# Mutating a nanobody against DNA polymerase III subunit chi

The target was DNA polymerase III subunit chi from an unclassified Ferrovum, possibly a single domain of it.

Target sequence: MTRIDFYTHVKDQVLVAQKLIQKAWEQKKTIWVRTATQHQAETLDALLWQINPTSVIPHCLSNDPIANEVPIVIDCAGQTPWHHDCLVNLHPERFDYFARFQRLLEIVSIDEQDRQAARLRFQYYRDRGFEIYTHDLSRK

Starting nanobody, numbered sequentially: QVQLVESGGGLVQVGGSLRLSCVVSGSSSSGGYMGWYRQAPGKRREMVADITSSGRTPYAGSVKGRFTISRDNAKKTSYLQMNNVKPEDTGVYYCRLAGRGEYWGQGTQVTVSS

This is the structural model for those sequences.
């Protein structure tokens, strides 16, 4: 059953996603990243090229021809995922395929609209008996 | 079993040119990034260039404009063309294949002499 972790009061969703991707890569886990906008997806893609000069993390956007050959996929379109270790969600809507994943990481910004949308997703998961953990990043 | 074999290393004079090759054997589907990294004595390994199967090619700032990476997918080979080499380019050059797994070659020595 999917384990759900909420990271709340996040000032920079892309930076938090990058740190989670780094950790998952070191643990040999796949990550599917669901972004709210194409700009957000492209920003994360660019950051991952820069952040680890000693060993660049293999990643791509979901429309890239090599997407099925890398462990880290960044998707704005809502495509059906093809790997299911970890889902990182930056999108305000619940991802319809979330229950296929072993772990869901919900990244909730400080923006009020994002927080309101996240409360609805939290209620949805809670009402269905998912195991939920919360991590408040306001002191970071 | 995936194996990466570098070739083309050796001694080159300052301002000269050298071409490194890396052949991947074992798996036909472990594509993704084919890259070159280097390590000078006493320093950490650093990325020199990477190339994806779709043709994206990030370069380290220290080699941009002088080095060119290319890839032959049919031969499962990456190439690093090193032009106008400098003494600071001396080191062991490692081929890397990274996708679902990460694989490294044994390295090939490049020595730039004055």
């Amino acid at each position: 059953m999917t384990r759900i972790d909420f990271y709340t009061h996040v000032k920079d969703q892309v930076l938090v996603a990058q740190k989670l991707i780094q950790k998952a890569w070191e643990q040999k886990k796949t990550i599917w990243v669901r972004t709210a906008t194409q700009h957000q997806a492209e920003t994360l893609d660019a950051l991952l090229w820069q952040i680890n000069p000693t060993s660049v993390i293999p990643h791509c956007l979901s429309n890239d021809p090599i997407a099925n050959e890398v462990p880290i996929v960044i998707d704005c379109a809502g495509q059906t995922p093809w790997h299911h270790d970890c889902l990182v969600n930056l999108h305000p809507e619940r991802f319809d395929y979330f229950a296929r994943f072993q772990r869901l990481l919900e990244i909730v910004s400080i923006d009020e609209q994002d927080r309101q949308a996240a409360r609805l997703r939290f209620q949805y998961y809670r009402d269905r008996g998912f195991e939920i953990y919360t991590h408040d990043l306001s002191r970071k | 079993q995936v194996q990466l074999v570098e070739s083309g290393g050796g001694l080159v004079q300052v301002g000269g040119s050298l071409r490194l090759s890396c052949v991947v054997s074992g798996s036909s589907s472990s594509g993704g990034y084919m890259g070159w990294y280097r390590q000078a004595p006493g320093k950490r390994r650093e990325m020199v260039a990477d190339i994806t199967s779709s043709g994206r090619t990030p370069y380290a700032g220290s080699v941009k404009g002088r080095f060119t990476i290319s890839r032959d997918n049919a031969k499962k080979t990456s190439y690093l063309q090193m032009n106008n080499v400098k003494p600071e380019d001396t080191g062991v050059y490692y081929c890397r294949l990274a996708g679902r797994g990460e694989y490294w070659g044994q390295g090939t020595q490049v020595t730039v002499s004055s």

All structures and binding outcomes here were computed, not measured.

## Binder CDR2 and CDR1

Trial 1 introduced P58K into CDR2, and association with the target was predicted to be favored over that of the parent sequence, here the starting nanobody. Lysine lay against target W49, as proline had. Elsewhere, binder Y33 reached target V70 and binder D50 reached target V56, while binder R44, S54 and R96 lost some packing. The more flexible residue may have let the interface settle differently. P58K was carried forward.

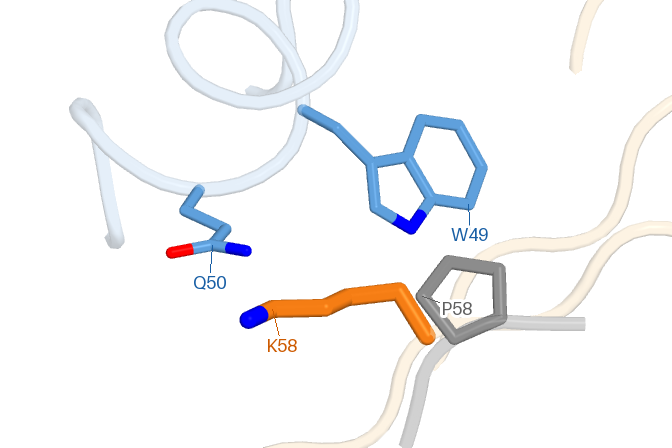
P58K beside target W49 and Q50, with the old side chain gray, the new one orange and target residues blue. Dashes in these pictures mark polar contacts in a single prediction; the discussion ignores those that don't recur across predictions.

Trial 2 tested S28T in CDR1, and the predicted verdict was a roughly equivalent binder. Neither serine nor threonine made a lasting contact with the target, so the extra methyl group probably had little to act on. The parent sequence stayed unchanged.

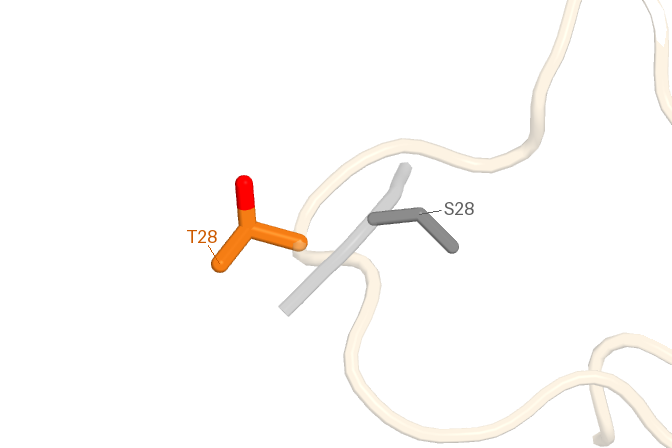
S28T, with the old binder laid onto the new pose and no target residue close enough to draw.

## Around target W49, S55 and V56

In trial 3, the R96N variant was predicted to bind far less tightly than the parent sequence. This CDR3 arginine had hydrogen-bonded to target S55 and the backbone of target V56. With asparagine, no reliable binding arrangement emerged. Although also a hydrogen-bond donor, asparagine is uncharged and probably too short to reach the same partners. R96 was retained.

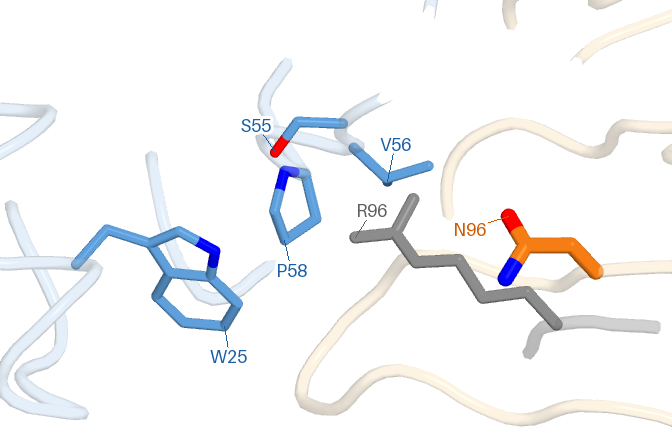
R96N with target W25, S55, V56 and P58.

Trial 4 evaluated K58R in CDR2, and the result was a far looser binder by prediction. Lysine had rested against target W49, whereas the arginine variant could not be placed on the target with confidence. Both residues are positive, so charge alone was evidently insufficient. Arginine's broader tip may have fitted poorly, but the contacts did not establish a cause. K58 stayed.

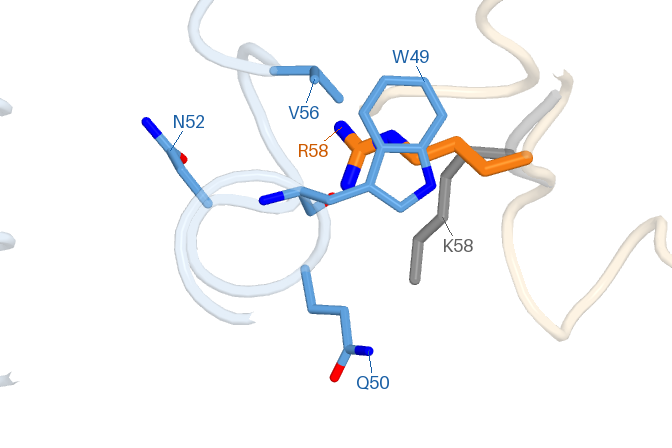
K58R laid onto the earlier design's pose, with target W49, Q50, N52 and V56.

Taken alone, Y33T in trial 5 was expected to bind far less tightly than the parent sequence. The CDR1 tyrosine had touched target W49, V56, P58 and V70 and hydrogen-bonded to target H59, including its backbone. The threonine variant yielded no dependable complex. Its small side chain presumably could not span that largely hydrophobic patch, and the mutation was dropped.

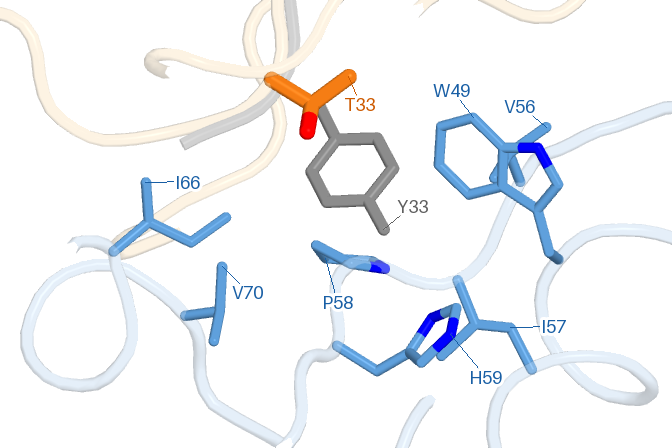
Y33T laid onto the earlier design's pose, with target W49, V56, I57, P58, H59, I66 and V70.

## The loops facing target I66, E69 and V70

For the binder carrying G99R in trial 6, modelled association was disfavored relative to the parent sequence. This CDR3 glycine had only grazed target W25, P58, E69, V70 and P71. Arginine leaned on target E69, which also gained hydrogen bonds from binder S29 and G31, and binder M47 met target T54. However, binder Y37 lost its contacts with target S55 and V56, and binder T52 left target I66. The added bulk seemed to shift the binder at a net cost, so G99 remained.

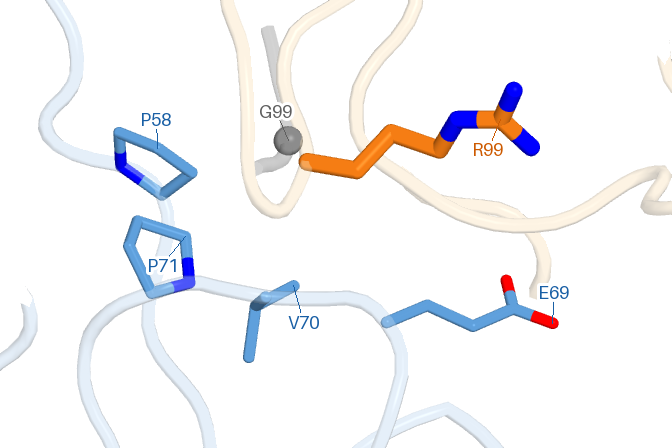
G99R with target P58, E69, V70 and P71.

Trial 7 tested G31H in CDR1, and the predicted verdict was a severely impaired binder. Glycine had just brushed target E69, while histidine pressed against both I66 and E69. Meanwhile, binder Y33 lost target V70 and binder T52 lost target I66. The ring may have acted as a wedge, making its own contacts at its neighbors' expense. It was not kept.

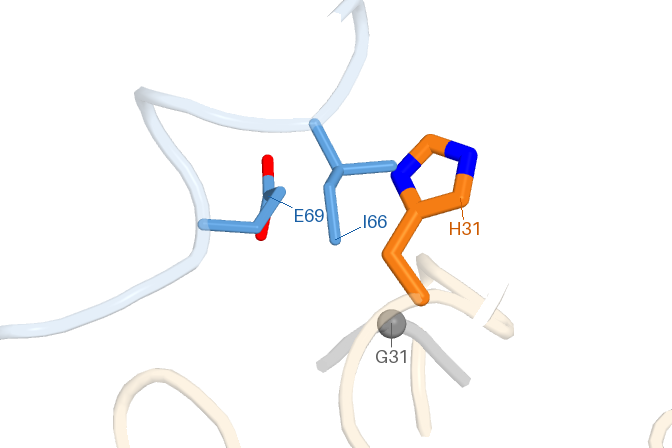
G31H with target I66 and E69.

In trial 8, the G31N variant was computed to bind less tightly than the parent sequence. Asparagine touched target E69 and hydrogen-bonded to it through the binder backbone. Binder M47 also reached target T54, and binder K58 bonded to the backbone of target N52. Yet binder Y33 and T52 lost the same contacts as with histidine. The milder penalty was consistent with a smaller side chain in a cramped space. G31 stayed.

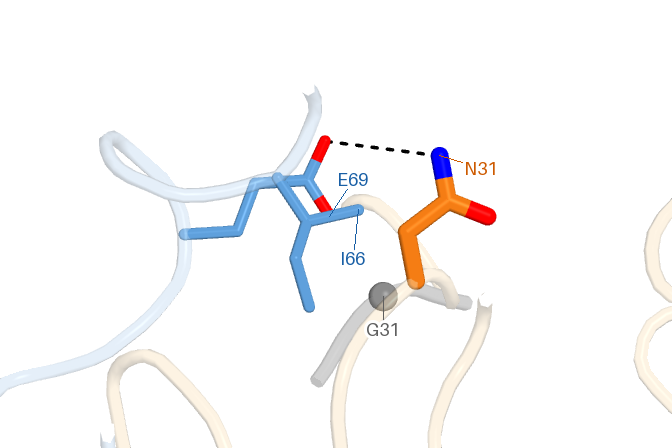
G31N with target I66 and E69.

Trial 9 evaluated the neighboring CDR1 mutation G32V, which gave a looser predicted binder. Glycine's backbone had hydrogen-bonded to target E69. Valine exchanged that bond for packing against target I66 and E69. Its branched side chain restricts backbone shape, which may have cost the loop its bonding geometry. G32 was retained.

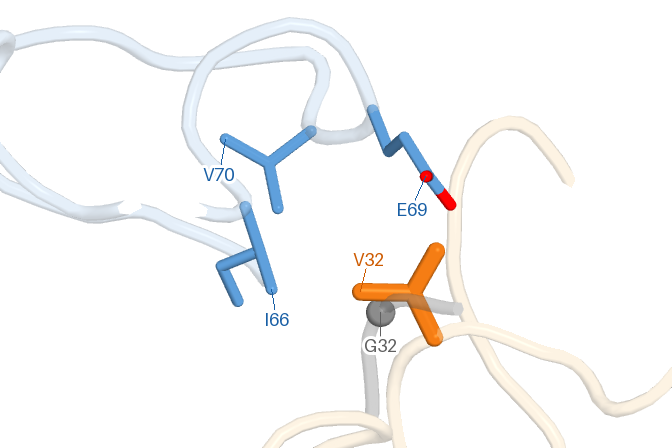
G32V with target I66, E69 and V70.

On its own, Y33G in trial 10 was expected to bind far less tightly than the parent sequence. Glycine removed the side chain that had covered target W49, V56, P58 and V70 and bonded to H59, and the complex could no longer be modelled convincingly. As with threonine, the likely problem was an unfilled hydrophobic patch. The mutation was discarded.

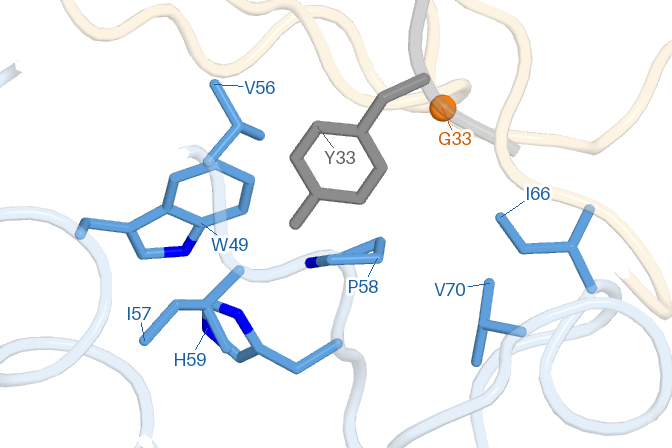
Y33G with target W49, V56, I57, P58, H59, I66 and V70.

With S53T in trial 11, predicted association was disfavored relative to the parent sequence. The CDR2 serine had hydrogen-bonded to target E69, but threonine sat against target I66 instead. Binder S29 picked up a bond to E69, while binder Y33 again lost target V70 and binder T52 lost I66. Even one added methyl group appeared to disturb this region, so S53 stayed.

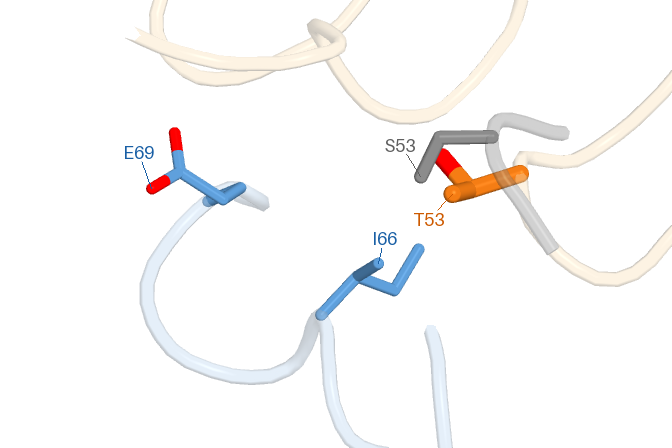
S53T with target I66 and E69.

Trial 12 tested R100Y in CDR3, and the predicted verdict was an improved binder. Arginine's only steady contact had been a backbone-to-backbone hydrogen bond with target E69. Tyrosine instead nestled against target T30, E69, V70 and P71 and hydrogen-bonded to the V70 backbone. A flat ring apparently used this surface better than a flexible, charged chain. R100Y joined P58K in the parent sequence.

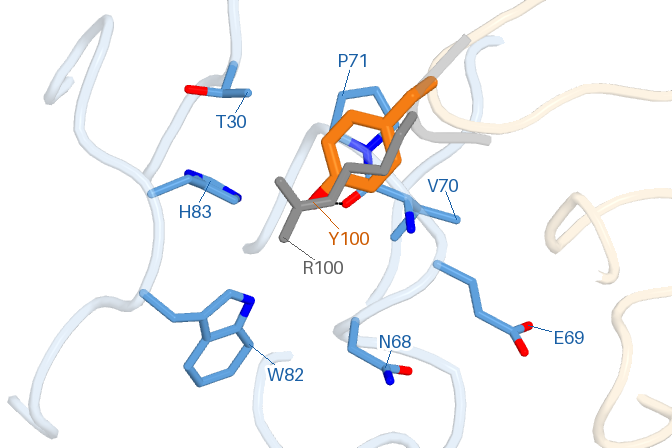
R100Y with target T30, N68, E69, V70, P71, W82 and H83.

## Across the target surface from W49 to P71

In trial 13, the R96Y variant was predicted to bind far less tightly than the parent sequence. Arginine's bonds to target S55 and the V56 backbone gave way to a complex with no trustworthy arrangement. Together with the asparagine result, this suggested that the site needed arginine's combination of reach, charge and hydrogen-bond donors. R96 remained.

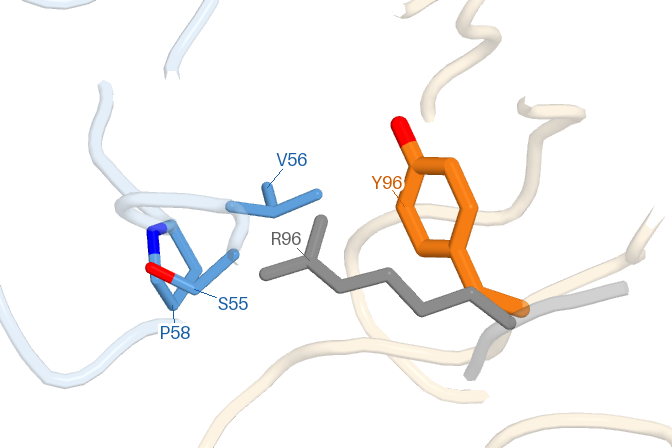
R96Y with target S55, V56 and P58.

Trial 14 evaluated Y33R, and the resulting binder was predicted to be far looser. Where tyrosine had covered the hydrophobic patch and bonded to target H59, arginine produced no well-defined complex. It had ample length, but probably placed a charge where target W49, V56, P58 and V70 favored a nonpolar ring. The mutation was dropped.

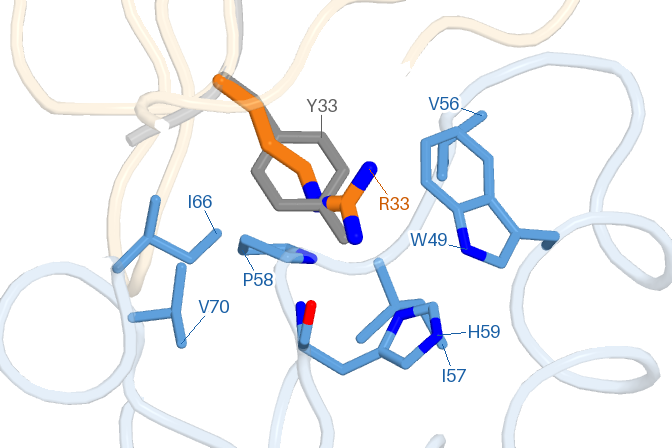
Y33R laid onto the earlier design's pose, with target W49, V56, I57, P58, H59, I66 and V70.

Taken alone, Y100F in trial 15 was expected to bind about as tightly as the parent sequence. Phenylalanine preserved the packing with target T30, E69, V70 and P71 but lacked the hydrogen bond to the V70 backbone. The ring, rather than the hydroxyl, therefore seemed to supply most of the benefit. With no clear gain, Y100 stayed.

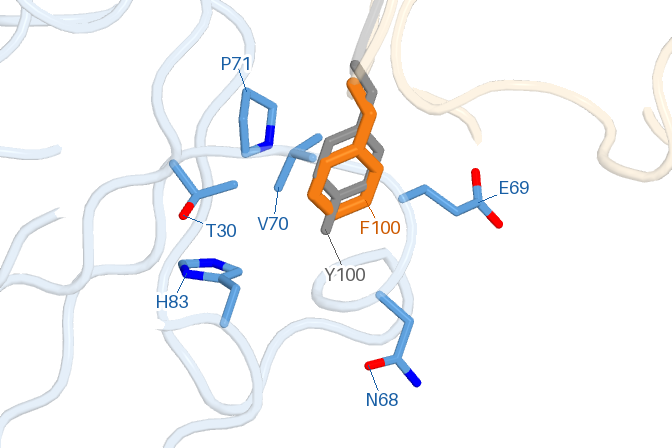
Y100F with target T30, N68, E69, V70, P71 and H83.

For the binder carrying Y33F in trial 16, computed association was favored over that of the parent sequence. Phenylalanine gave up the hydrogen bonds to target H59, but kept W49, V56, P58 and V70 and added packing with H59 and I66. Binder M47 replaced binder D50 against target V56, and binder R96 regained packing with target S55. Without its hydroxyl, the ring may have seated more snugly. Y33F was carried forward.

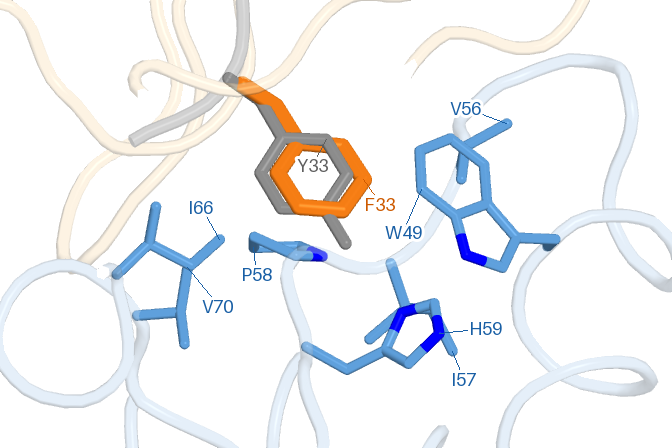
Y33F with target W49, V56, I57, P58, H59, I66 and V70.

Trial 17 tested T52D in CDR2, and the predicted verdict was a greatly impaired binder. Threonine had touched target W49 and I66. Aspartate kept only I66 and brought its negative charge close to target D64, making repulsion a likely cause. Binder D50 returned to target V56, but binder F33 lost I66 and binder E102 lost its hydrogen bond to target S55. T52 was retained.

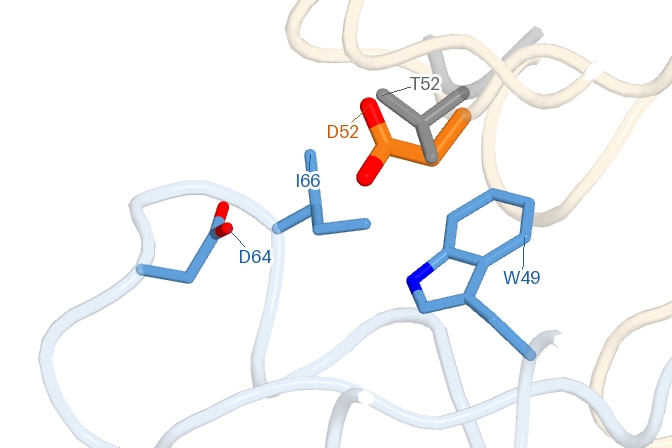
T52D with target W49, D64 and I66.

In trial 18, the Y100H variant was modelled to bind less tightly than the parent sequence. Histidine still touched target E69 and V70 and hydrogen-bonded to the backbone of N68 instead of V70, but it no longer reached T30 or P71. Binder R44 also parted from target T54. The smaller, more polar ring seemed to cover this surface less well than tyrosine or phenylalanine, so Y100 stayed.

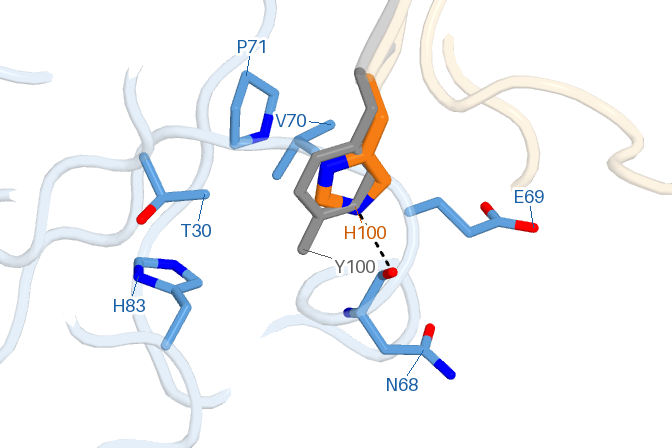
Y100H with target T30, N68, E69, V70, P71 and H83.

## The resulting interface

The best design carried Y33F+P58K+R100Y. It was predicted to bind far better than the starting nanobody, with a confidently modelled interface.

Final sequence: QVQLVESGGGLVQVGGSLRLSCVVSGSSSSGGFMGWYRQAPGKRREMVADITSSGRTKYAGSVKGRFTISRDNAKKTSYLQMNNVKPEDTGVYYCRLAGYGEYWGQGTQVTVSS

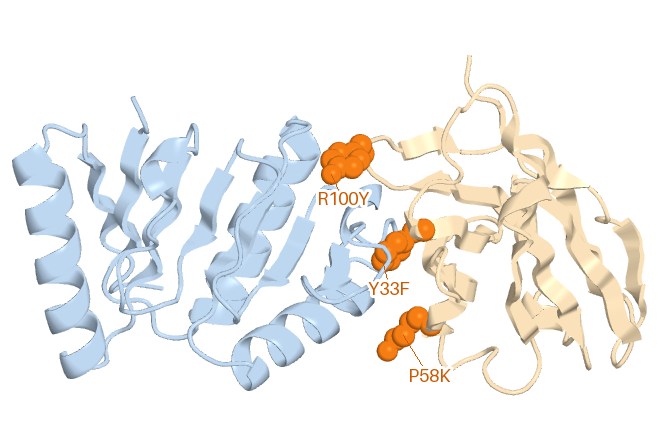
The final complex, with the target pale blue, the binder pale orange and side chains that differ from the start as orange spheres.

## What this target wants from a binder

The predictions favored aromatic rings at binder positions 33 and 100. Phenylalanine did best at 33, over target W49, V56, P58, H59, I66 and V70. Tyrosine or phenylalanine suited 100, against target T30, E69, V70 and P71. They also favored binder R96 for bonding to target S55 and the V56 backbone, and binder K58 beside target W49.

Other binder contacts were never tested by mutation. These included R56 in a salt bridge with target D45, E102 at target W25 and S55, and framework Y37, R44 and M47 along target P53 to V56.

Near target I66 and E69, the predictions favored staying small, with binder G31, G32, S53 and G99, and keeping T52 uncharged. They argued against added bulk there, a negative charge near target D64, small or charged residues at binder 33, arginine at 58, asparagine or tyrosine at 96, and histidine at 100.